A tryptophan on a helix, flanked by acidic residues, marks this site on a universal stress protein from Schaalia. The helix leads into a loop and then a strand, and the binder facing them was a nanobody. Every structure and every effect on binding described here came from computation, not experiment.

Target sequence: MSVVVSYYGNIESDAALSEAIAQASARNTSLLVVLDSNSSGSQQLNAEGDQPLSRDEVEDRLWDALRGVALDVDVRRPTAGASMAETVLRVAERSSAQLIVLGLRPGGFAGTHIGPTAAQILLDAPCPVVTTTTHLRRDK

Starting nanobody: EVQLVESGGGLVQAGGSLRLSCAASGSTVIGRLVGWYRQAPGKQRVVVASIYRRGYIGYSNSVKGRFTISRDNAKNTVYLQMNSLKPEDTAVYYCWLRDEDGEEYWGQGTQVTVSS

Predicted structure:
């Protein structure tokens, strides 16, 4: 059994990763991270502010987020030709996932966006889905 | 073939210390996800400490501040230093490793018994 999260190293998936870590810890389950540097949402830039994060930088952000927390973590990546959504849905099915956690893009002036990857996962998930946003709640 | 062999378990009074060792063969511990699980009688196996890729370390809340995970790359060995032991730490302790392909490997387990 697992908690599954899609992770791109961007702002919305950072929030999703934080929630997935908390959920996996509370449930005493493994964390299954589907990792892809090909962002479909808000891009984070490198330290110089001029380029998207590299694959290695995205992976480093994952491990940094796990600092201080003891979990069993399994990292998967989409294979050639597979989408992030297809990969998330497949690993959730095969791992008998208890939960999928997704980050939603901040909506700016138009509100929160549900992109095609998030939409496919929400429609086809074999288990409950939790979504996160980057907007602060009043009580935080 | 990846093999993990735990040692260092035993009986200890509450407040005491033990150091567990996990000797690995068939895979290096450098750059791998490695850690320790424990299983108390009649309970689910739970993770207590992990070393992630890039050397980040995590602990369960129940052991934080009392247990220290480390590794010795030259000896290909993972350690768990357990201080201020409590009766609720009584369990079989398992070393584990996850390789680059996501395959998980387990040791045979070593019994730790903490008497009150």
């Amino acid at each position: 059994m697992s908690v599954v999260v899609s992770y791109y190293g961007n702002i919305e998936s950072d929030a999703a990763l934080s929630e997935a870590i908390a959920q996996a810890s509370a449930r005493n389950t493994s964390l299954l991270v589907v990792l892809d540097s090909n962002s479909s949402g808000s891009q984070q830039l490198n330290a110089e502010g001029d380029q998207p994060l590299s694959r290695d930088e995205v992976e480093d952000r994952l491990w940094d987020a796990l600092r201080g927390v003891a979990l069993d973590v399994d990292v998967r990546r989409p294979t050639a030709g597979a989408s992030m959504a297809e990969t998330v849905l497949r690993v959730a099915e095969r791992s008998s996932a208890q939960l999928i956690v997704l980050g939603l893009r901040p909506g700016g002036f138009a509100g929160t966006h549900i992109g095609p990857t998030a939409a496919q996962i929400l429609l086809d998930a074999p288990c409950p889905v939790v979504t996160t946003t980057t907007h602060l709640r009043r009580d935080k | 073939e990846v093999q993990l062999v735990e040692s260092g378990g035993g009986l200890v009074q509450a407040g005491g210390s033990l150091r567990l060792s996990c000797a690995a063969s068939g895979s290096t511990v450098i750059g791998r996800l490695v850690g320790w699980y424990r299983q108390a009688p009649g309970k689910q196996r739970v993770v207590v400490a992990s070393i992630y890729r890039r050397g980040y370390i995590g602990y369960s809340n129940s052991v934080k501040g009392r247990f220290t995970i480390s590794r010795d790359n030259a000896k290909n060995t993972v350690y768990l230093q357990m201080n201020s032991l409590k009766p609720e730490d009584t369990a079989v302790y398992y070393c584990w490793l996850r390789d680059e392909d996501g395959e998980e490997y387990w040791g045979q387990g070593t019994q730790v018994t903490v008497s009150s």

Numbering runs sequentially along each chain rather than by an antibody scheme. All changes were made in the binder, each time to the best design so far, called the parent.

Trial 1 made Arg54→His + Tyr56→Phe in CDR2. Arg54 had formed a salt bridge with target Asp60 and leaned on Trp63, the helix tryptophan, while Tyr56 lay against target Trp63, Asp64 and Arg67. Under these changes, predicted affinity fell sharply. The variant could not be placed reliably. Histidine is shorter than arginine and mostly neutral, so it may have forfeited the salt bridge.

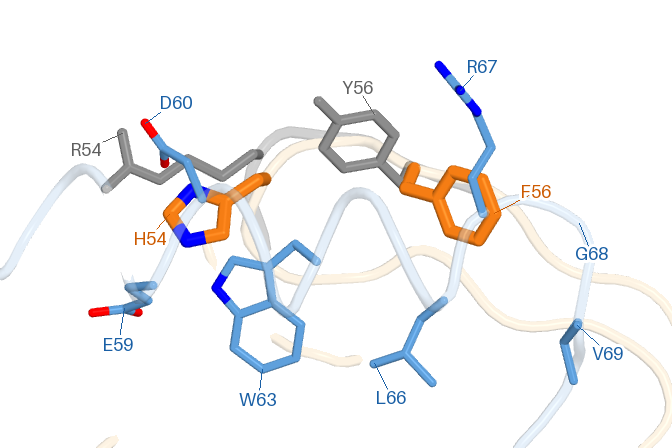
Arg54→His + Tyr56→Phe overlaid on the parent's pose near target Asp60, Trp63 and Arg67, with old side chains gray, new ones orange and target residues blue. Throughout, dashed lines are the polar contacts of just the one model drawn; a bond that most other predictions lack is treated as absent in the text.

Trial 2 made Ser50→Trp + Arg53→Val + Arg54→Asn. Ser50 had hydrogen-bonded to the backbone of target Leu71, and the arginines had paired with target Glu59 and Asp60. With this combination, affinity seemed likely to decrease greatly. No dependable complex emerged, perhaps because positive charge was withdrawn from an acidic helix while a bulky ring crowded the loop.

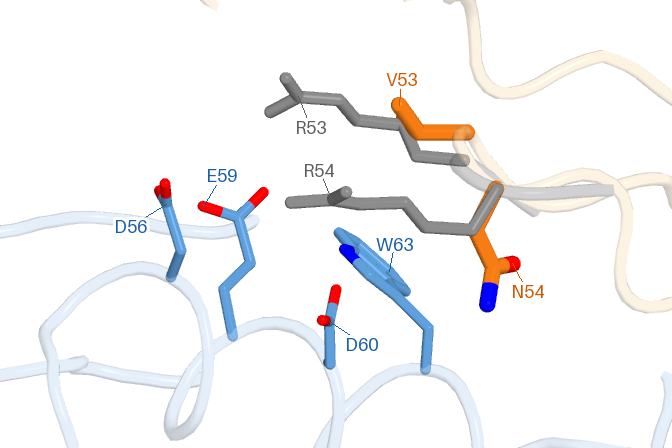
Arg53→Val + Arg54→Asn overlaid on the parent's pose near target Glu59, Asp60 and Trp63.

Trial 3 made Tyr52→Arg + Arg53→Gln + Ile57→Gln. Tyr52 had rested against target Trp63, Leu66, Val69 and Val73, hydrogen-bonding to the backbone of Val69 and Leu71. Arg53 had paired with target Glu59, and Ile57 had bonded backbone to backbone with target Gly68. The variant was modelled as a much weaker binder than the parent. Its position was uncertain, and a charge among the nonpolar neighbors of position 52 was one plausible cause.

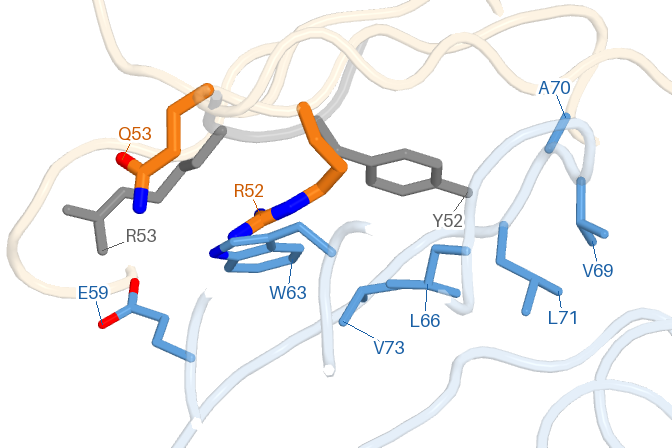
Tyr52→Arg + Arg53→Gln overlaid on the parent's pose near target Glu59, Trp63 and Leu66.

Trial 4 made Tyr52→Arg + Tyr56→His + Tyr59→Asp. The first two tyrosines had bordered target Trp63, whereas Tyr59 only grazed the target loop from Gly68 to Ala70. This binder was predicted to bind far more weakly than the parent. Its placement was unresolved, and arginine at 52 was again a suspect.

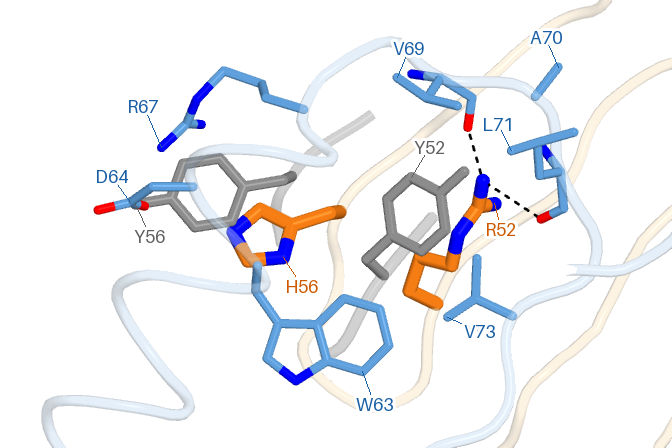
Tyr52→Arg + Tyr56→His near target Trp63, Arg67 and Leu71.

Trial 5 made Tyr52→Asn + Arg98→Gln, replacing the tyrosine between the target's helix and loop and a CDR3 arginine that paired with target Asp72 and Asp74. With both made, predicted recognition deteriorated severely. No trustworthy arrangement was found. Asparagine probably fell short of the tyrosine's reach, and neutral glutamine cannot form salt bridges.

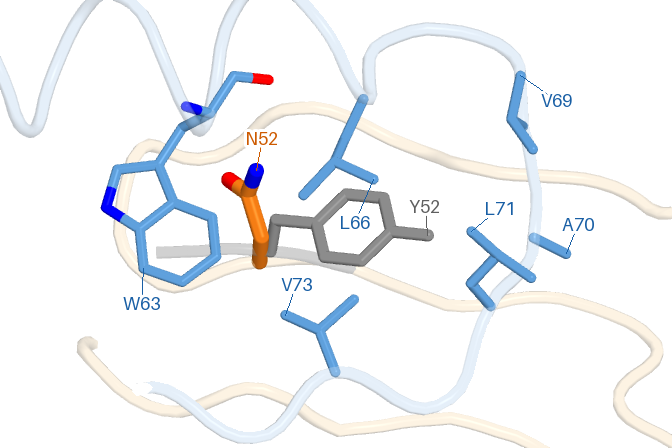
Tyr52→Asn overlaid on the parent's pose near target Trp63, Leu66 and Val73.

Trial 6 made Tyr52→Ser + Gly58→Ala. Unlike the well-embedded Tyr52, Gly58 had merely brushed the target loop. Under this pair, computed affinity dropped steeply. The complex was poorly defined. Serine keeps a hydroxyl but presumably could neither carry it to the loop nor fill the ring's space.

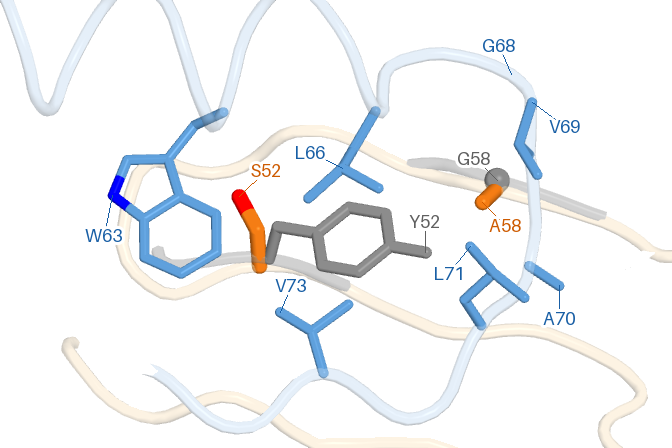
Tyr52→Ser + Gly58→Ala overlaid on the parent's pose near target Trp63, Gly68 and Val69.

Trial 7 made Tyr52→Phe + Arg53→Val + Tyr56→Lys, at three residues that had all touched target Trp63. In this case, affinity was expected to decrease greatly. No clear binding geometry resulted. Possible costs included the missing hydroxyl at 52, the lost partner for target Glu59 and a lysine near target Arg67.

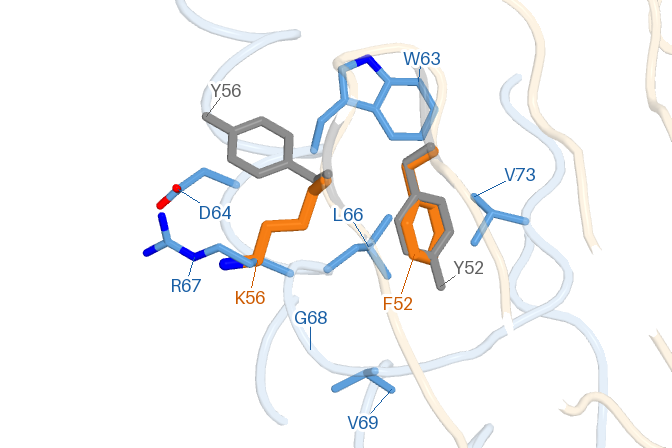
Tyr52→Phe + Tyr56→Lys overlaid on the parent's pose near target Trp63, Asp64 and Arg67.

Trial 8 made Tyr52→Phe + Ile57→Val + Tyr59→Phe, all at residues that had met the target loop, Tyr59 only lightly. The variant came out as a far weaker predicted binder, with no reliable placement. Such conservative changes suggested that the hydrogen bonds of the Tyr52 hydroxyl mattered, although that change was not isolated.

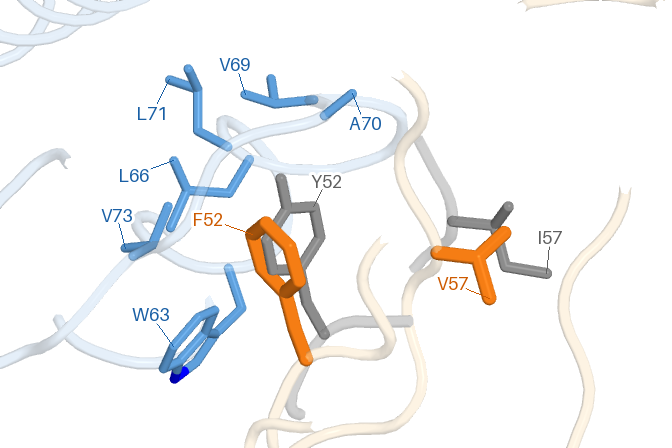
Tyr52→Phe + Ile57→Val near target Leu66, Val69 and Leu71.

Trial 9 made Leu33→Asn + Ile57→Thr + Glu103→Asp. Leu33, in CDR1, had lain against target Trp63, Ile57 had bonded to target Gly68, and Glu103 had no lasting contact. This binder was predicted to bind more strongly, and it became the parent. Asn33 kept the tryptophan contact and added a hydrogen bond to the backbone of target Val73. Thr57 kept the Gly68 bond, binder Tyr59 gained its own, and Asp103 stayed clear of the target. The added backbone bonds may explain the gain, but no single change could be credited.

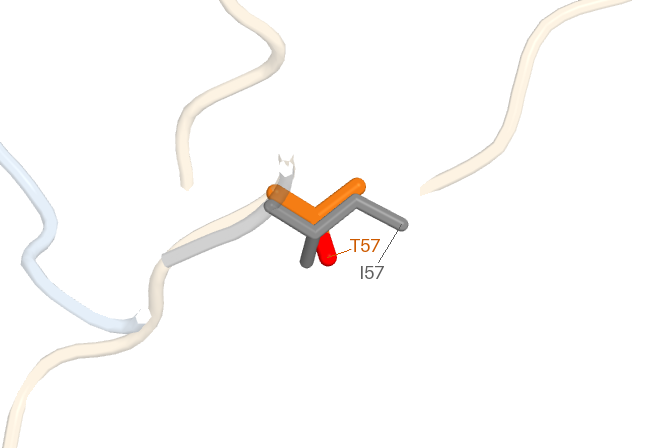
Ile57→Thr, with no target residue near enough to be drawn.

Trial 10 made Tyr52→His + Thr57→Asp + Gly102→Pro. Tyr52 and Thr57 had bonded to the target loop, and Gly102 had skimmed target Asp74 and Arg76. With these made, modelled recognition deteriorated. His52 still touched target Trp63 and Leu66 but lost Val73 and its backbone bonds, and binder Ser50 lost its bond too. Asp57 kept its bond, Pro102 met target Arg76, and binder Trp96 bonded to target Asp72, apparently too little compensation for a loosened loop.

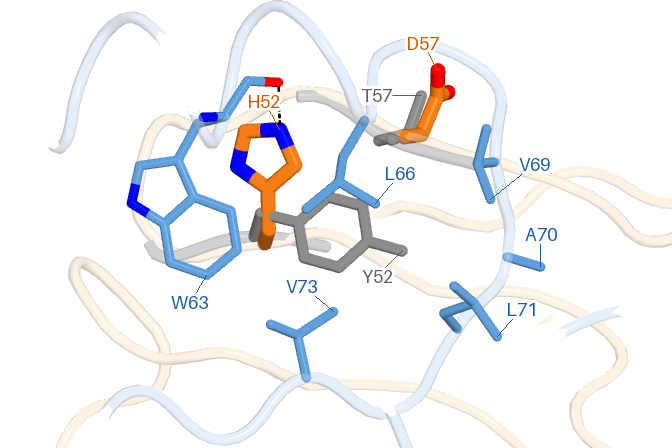
Tyr52→His + Thr57→Asp near target Trp63, Leu66 and Leu71.

Trial 11 made Ser50→Asn + Tyr56→Leu + Trp96→Phe. The old residues had met the target's Leu71 backbone, helix and Asp72, respectively. Under these changes, predicted affinity fell a long way. The model settled on no convincing complex. Asparagine may have been too large at 50, but the causes could not be separated.

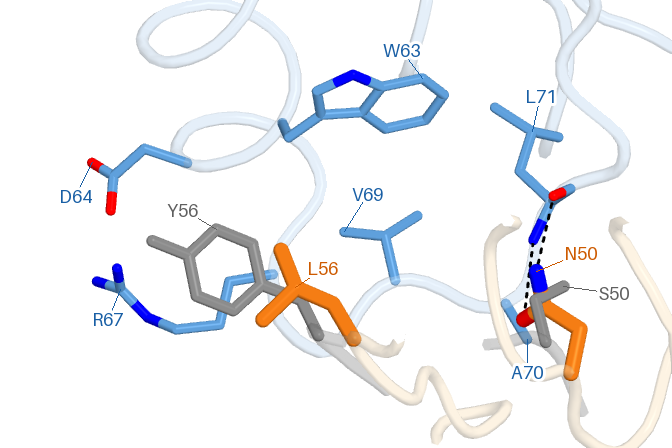
Ser50→Asn + Tyr56→Leu near target Trp63, Arg67 and Leu71.

Trial 12 made Tyr52→Arg + Tyr56→Thr, replacing both tyrosines beside target Trp63. In that event, affinity looked set to decrease markedly. The binder's position was indeterminate, as in the earlier Arg52 variants, consistent with a charge fitting poorly there.

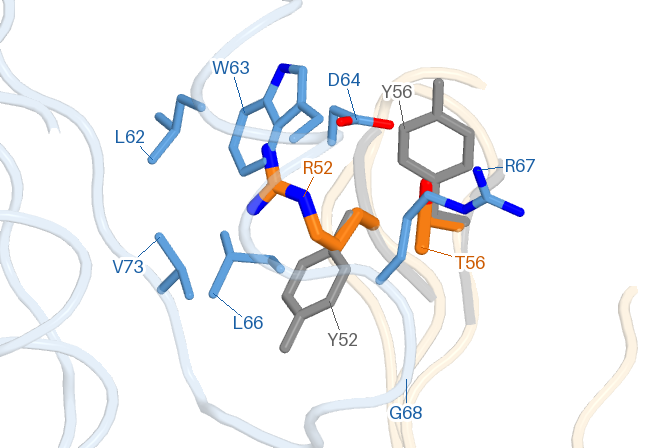
Tyr52→Arg + Tyr56→Thr overlaid on the parent's pose near target Trp63, Leu66 and Arg67.

Trial 13 made Tyr56→Ile + Glu104→Leu. Tyr56 had covered target Trp63, Asp64 and Arg67, and Glu104, in CDR3, had sat near the similarly charged target Asp72. The variant was the stronger predicted binder and became the parent. Ile56 retained the same partners, so a ring was unnecessary there. Leu104 hardly reached Asp72, and binder Tyr37 lost its contact with that aspartate. Relief of charge repulsion was a reasonable explanation, though Ile56 may have contributed.

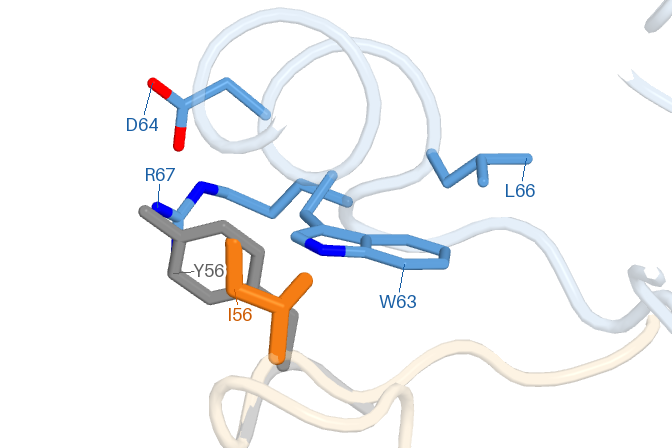
Tyr56→Ile near target Trp63, Asp64 and Arg67.

Trial 14 made Ile56→Phe + Thr57→Ile, where the old residues had met the target helix and Gly68, respectively. This binder was computed to bind more weakly than the parent. Both positions kept their partners, so the contacts did not explain the loss.

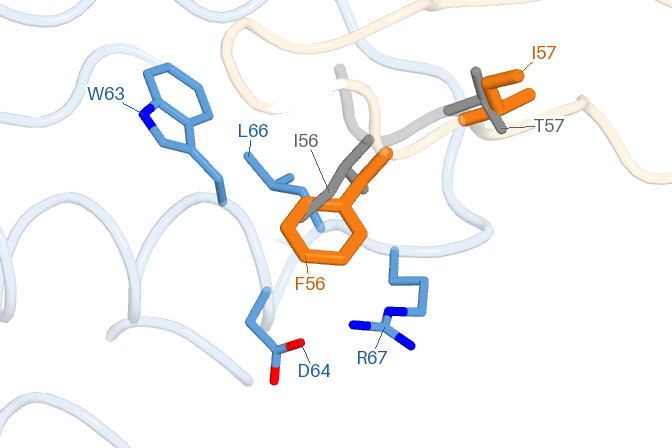
Ile56→Phe + Thr57→Ile near target Trp63, Asp64 and Arg67.

Trial 15 made Ser50→Met + Tyr52→Leu, at residues that had both hydrogen-bonded to the backbone of target Leu71. With these made, expected recognition deteriorated badly. No credible placement emerged, possibly because neither new side chain can donate a hydrogen bond.

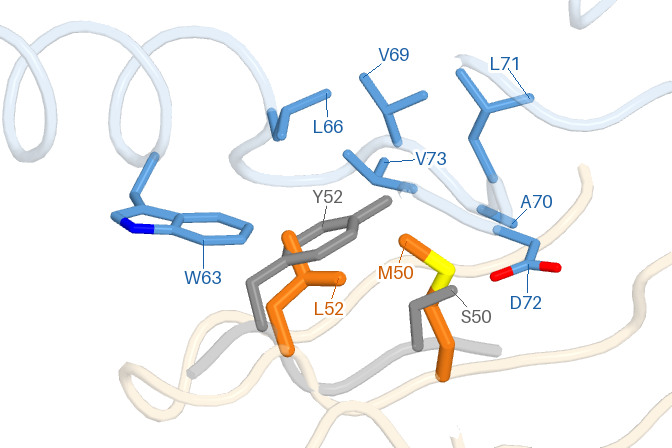
Ser50→Met + Tyr52→Leu near target Val69, Leu71 and Val73.

Trial 16 made Tyr52→Gln + Tyr59→Leu. Tyr52 had linked the target's helix and loop, and Tyr59 had bonded to target Gly68. Under this pair, predicted affinity hardly moved, and the parent was retained. Gln52 preserved the contacts with target Trp63, Leu66 and Val73 and the bond to Leu71, while binder Ser50 took over the bond to Val69. Leu59 lost the Gly68 bond, and binder Ile56 lost touch with target Asp64. Glutamine, neutral and fairly long, seemed able to do much of the tyrosine's job.

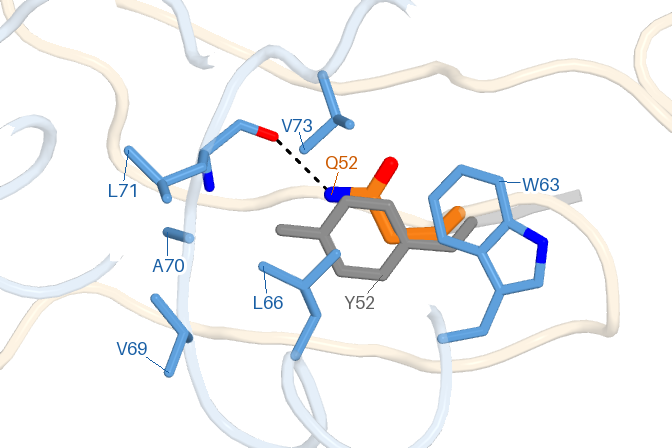
Tyr52→Gln near target Trp63, Leu66, Leu71 and Val73.

Trial 17 made Arg98→Lys + Leu104→Phe. Arg98 had paired with target Asp72 and Asp74, and Leu104 had just brushed Asp72. Here affinity was predicted to decrease. Lys98 kept the salt bridges and bonded to the backbone of target Val73, Phe104 remained peripheral, and binder Tyr37 regained its bond to Asp72. However, binder Asn33 lost its Val73 bond, and packing was lost at binder Arg54, Trp96 and position 98 itself. Preserving charge alone was apparently insufficient.

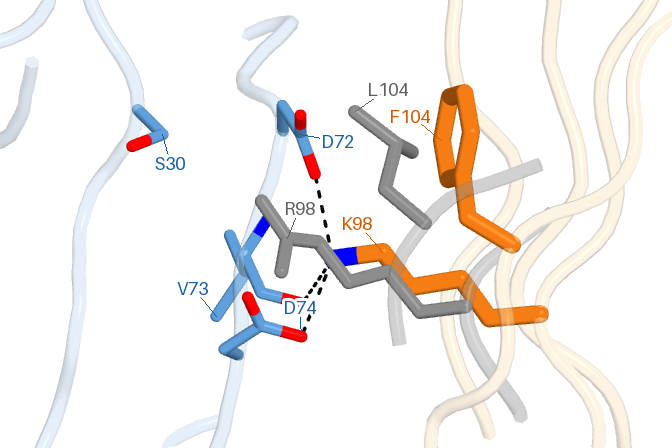
Arg98→Lys + Leu104→Phe near target Asp72, Val73 and Asp74.

Trial 18 made Ser50→Thr + Tyr52→Lys + Ile56→Leu. The first two residues had bonded to the target loop, and Ile56 had rested on the helix. The variant was modelled as a far weaker binder, with no dependable position. Lysine at 52 may have shared arginine's difficulty in nonpolar surroundings.

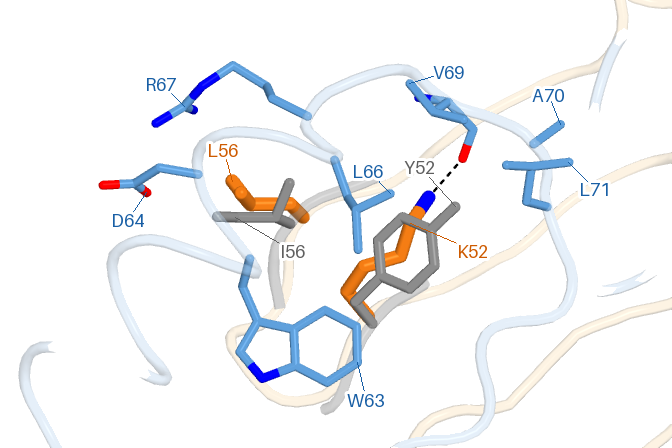
Tyr52→Lys + Ile56→Leu near target Trp63, Leu66 and Arg67.

The best design came from trial 13 and carried Leu33→Asn + Tyr56→Ile + Ile57→Thr + Glu103→Asp + Glu104→Leu. It had a confidently modelled interface and was predicted to bind far better than the start.

Final nanobody: EVQLVESGGGLVQAGGSLRLSCAASGSTVIGRNVGWYRQAPGKQRVVVASIYRRGITGYSNSVKGRFTISRDNAKNTVYLQMNSLKPEDTAVYYCWLRDEDGDLYWGQGTQVTVSS

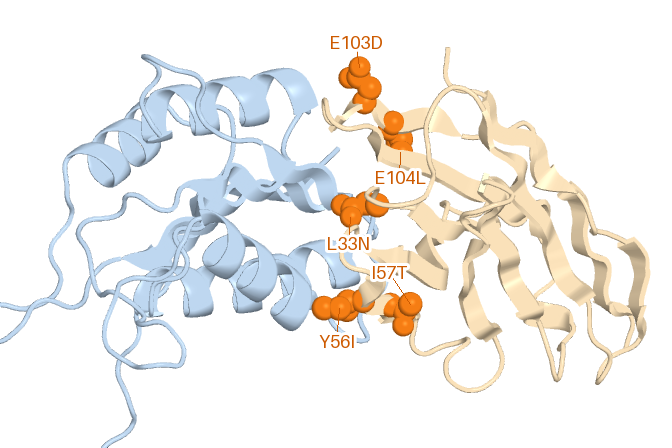
The final complex, with the target pale blue, the binder pale orange and side chains differing from the start as orange spheres.

The predictions favored a binder that surrounds target Trp63 and hydrogen-bonds to the nearby backbone. Binder position 52 suited a neutral side chain able to both pack and reach the loop with a hydrogen bond: tyrosine, or glutamine in the one setting tried. Around it, the best design used small Ser50, polar Asn33, nonpolar Ile56, and the backbones of Thr57 and Tyr59 against target Gly68. Arginines at binder positions 53 and 54 met the helix's Asp56, Glu59 and Asp60, and binder Arg98, alongside Trp96, served target Asp72 and Asp74.

The predictions argued against charged, short or purely nonpolar residues at binder position 52, larger ones at 50, replacing those arginines, and an acid at 104. Since every trial combined changes, each of these preferences remains an inference.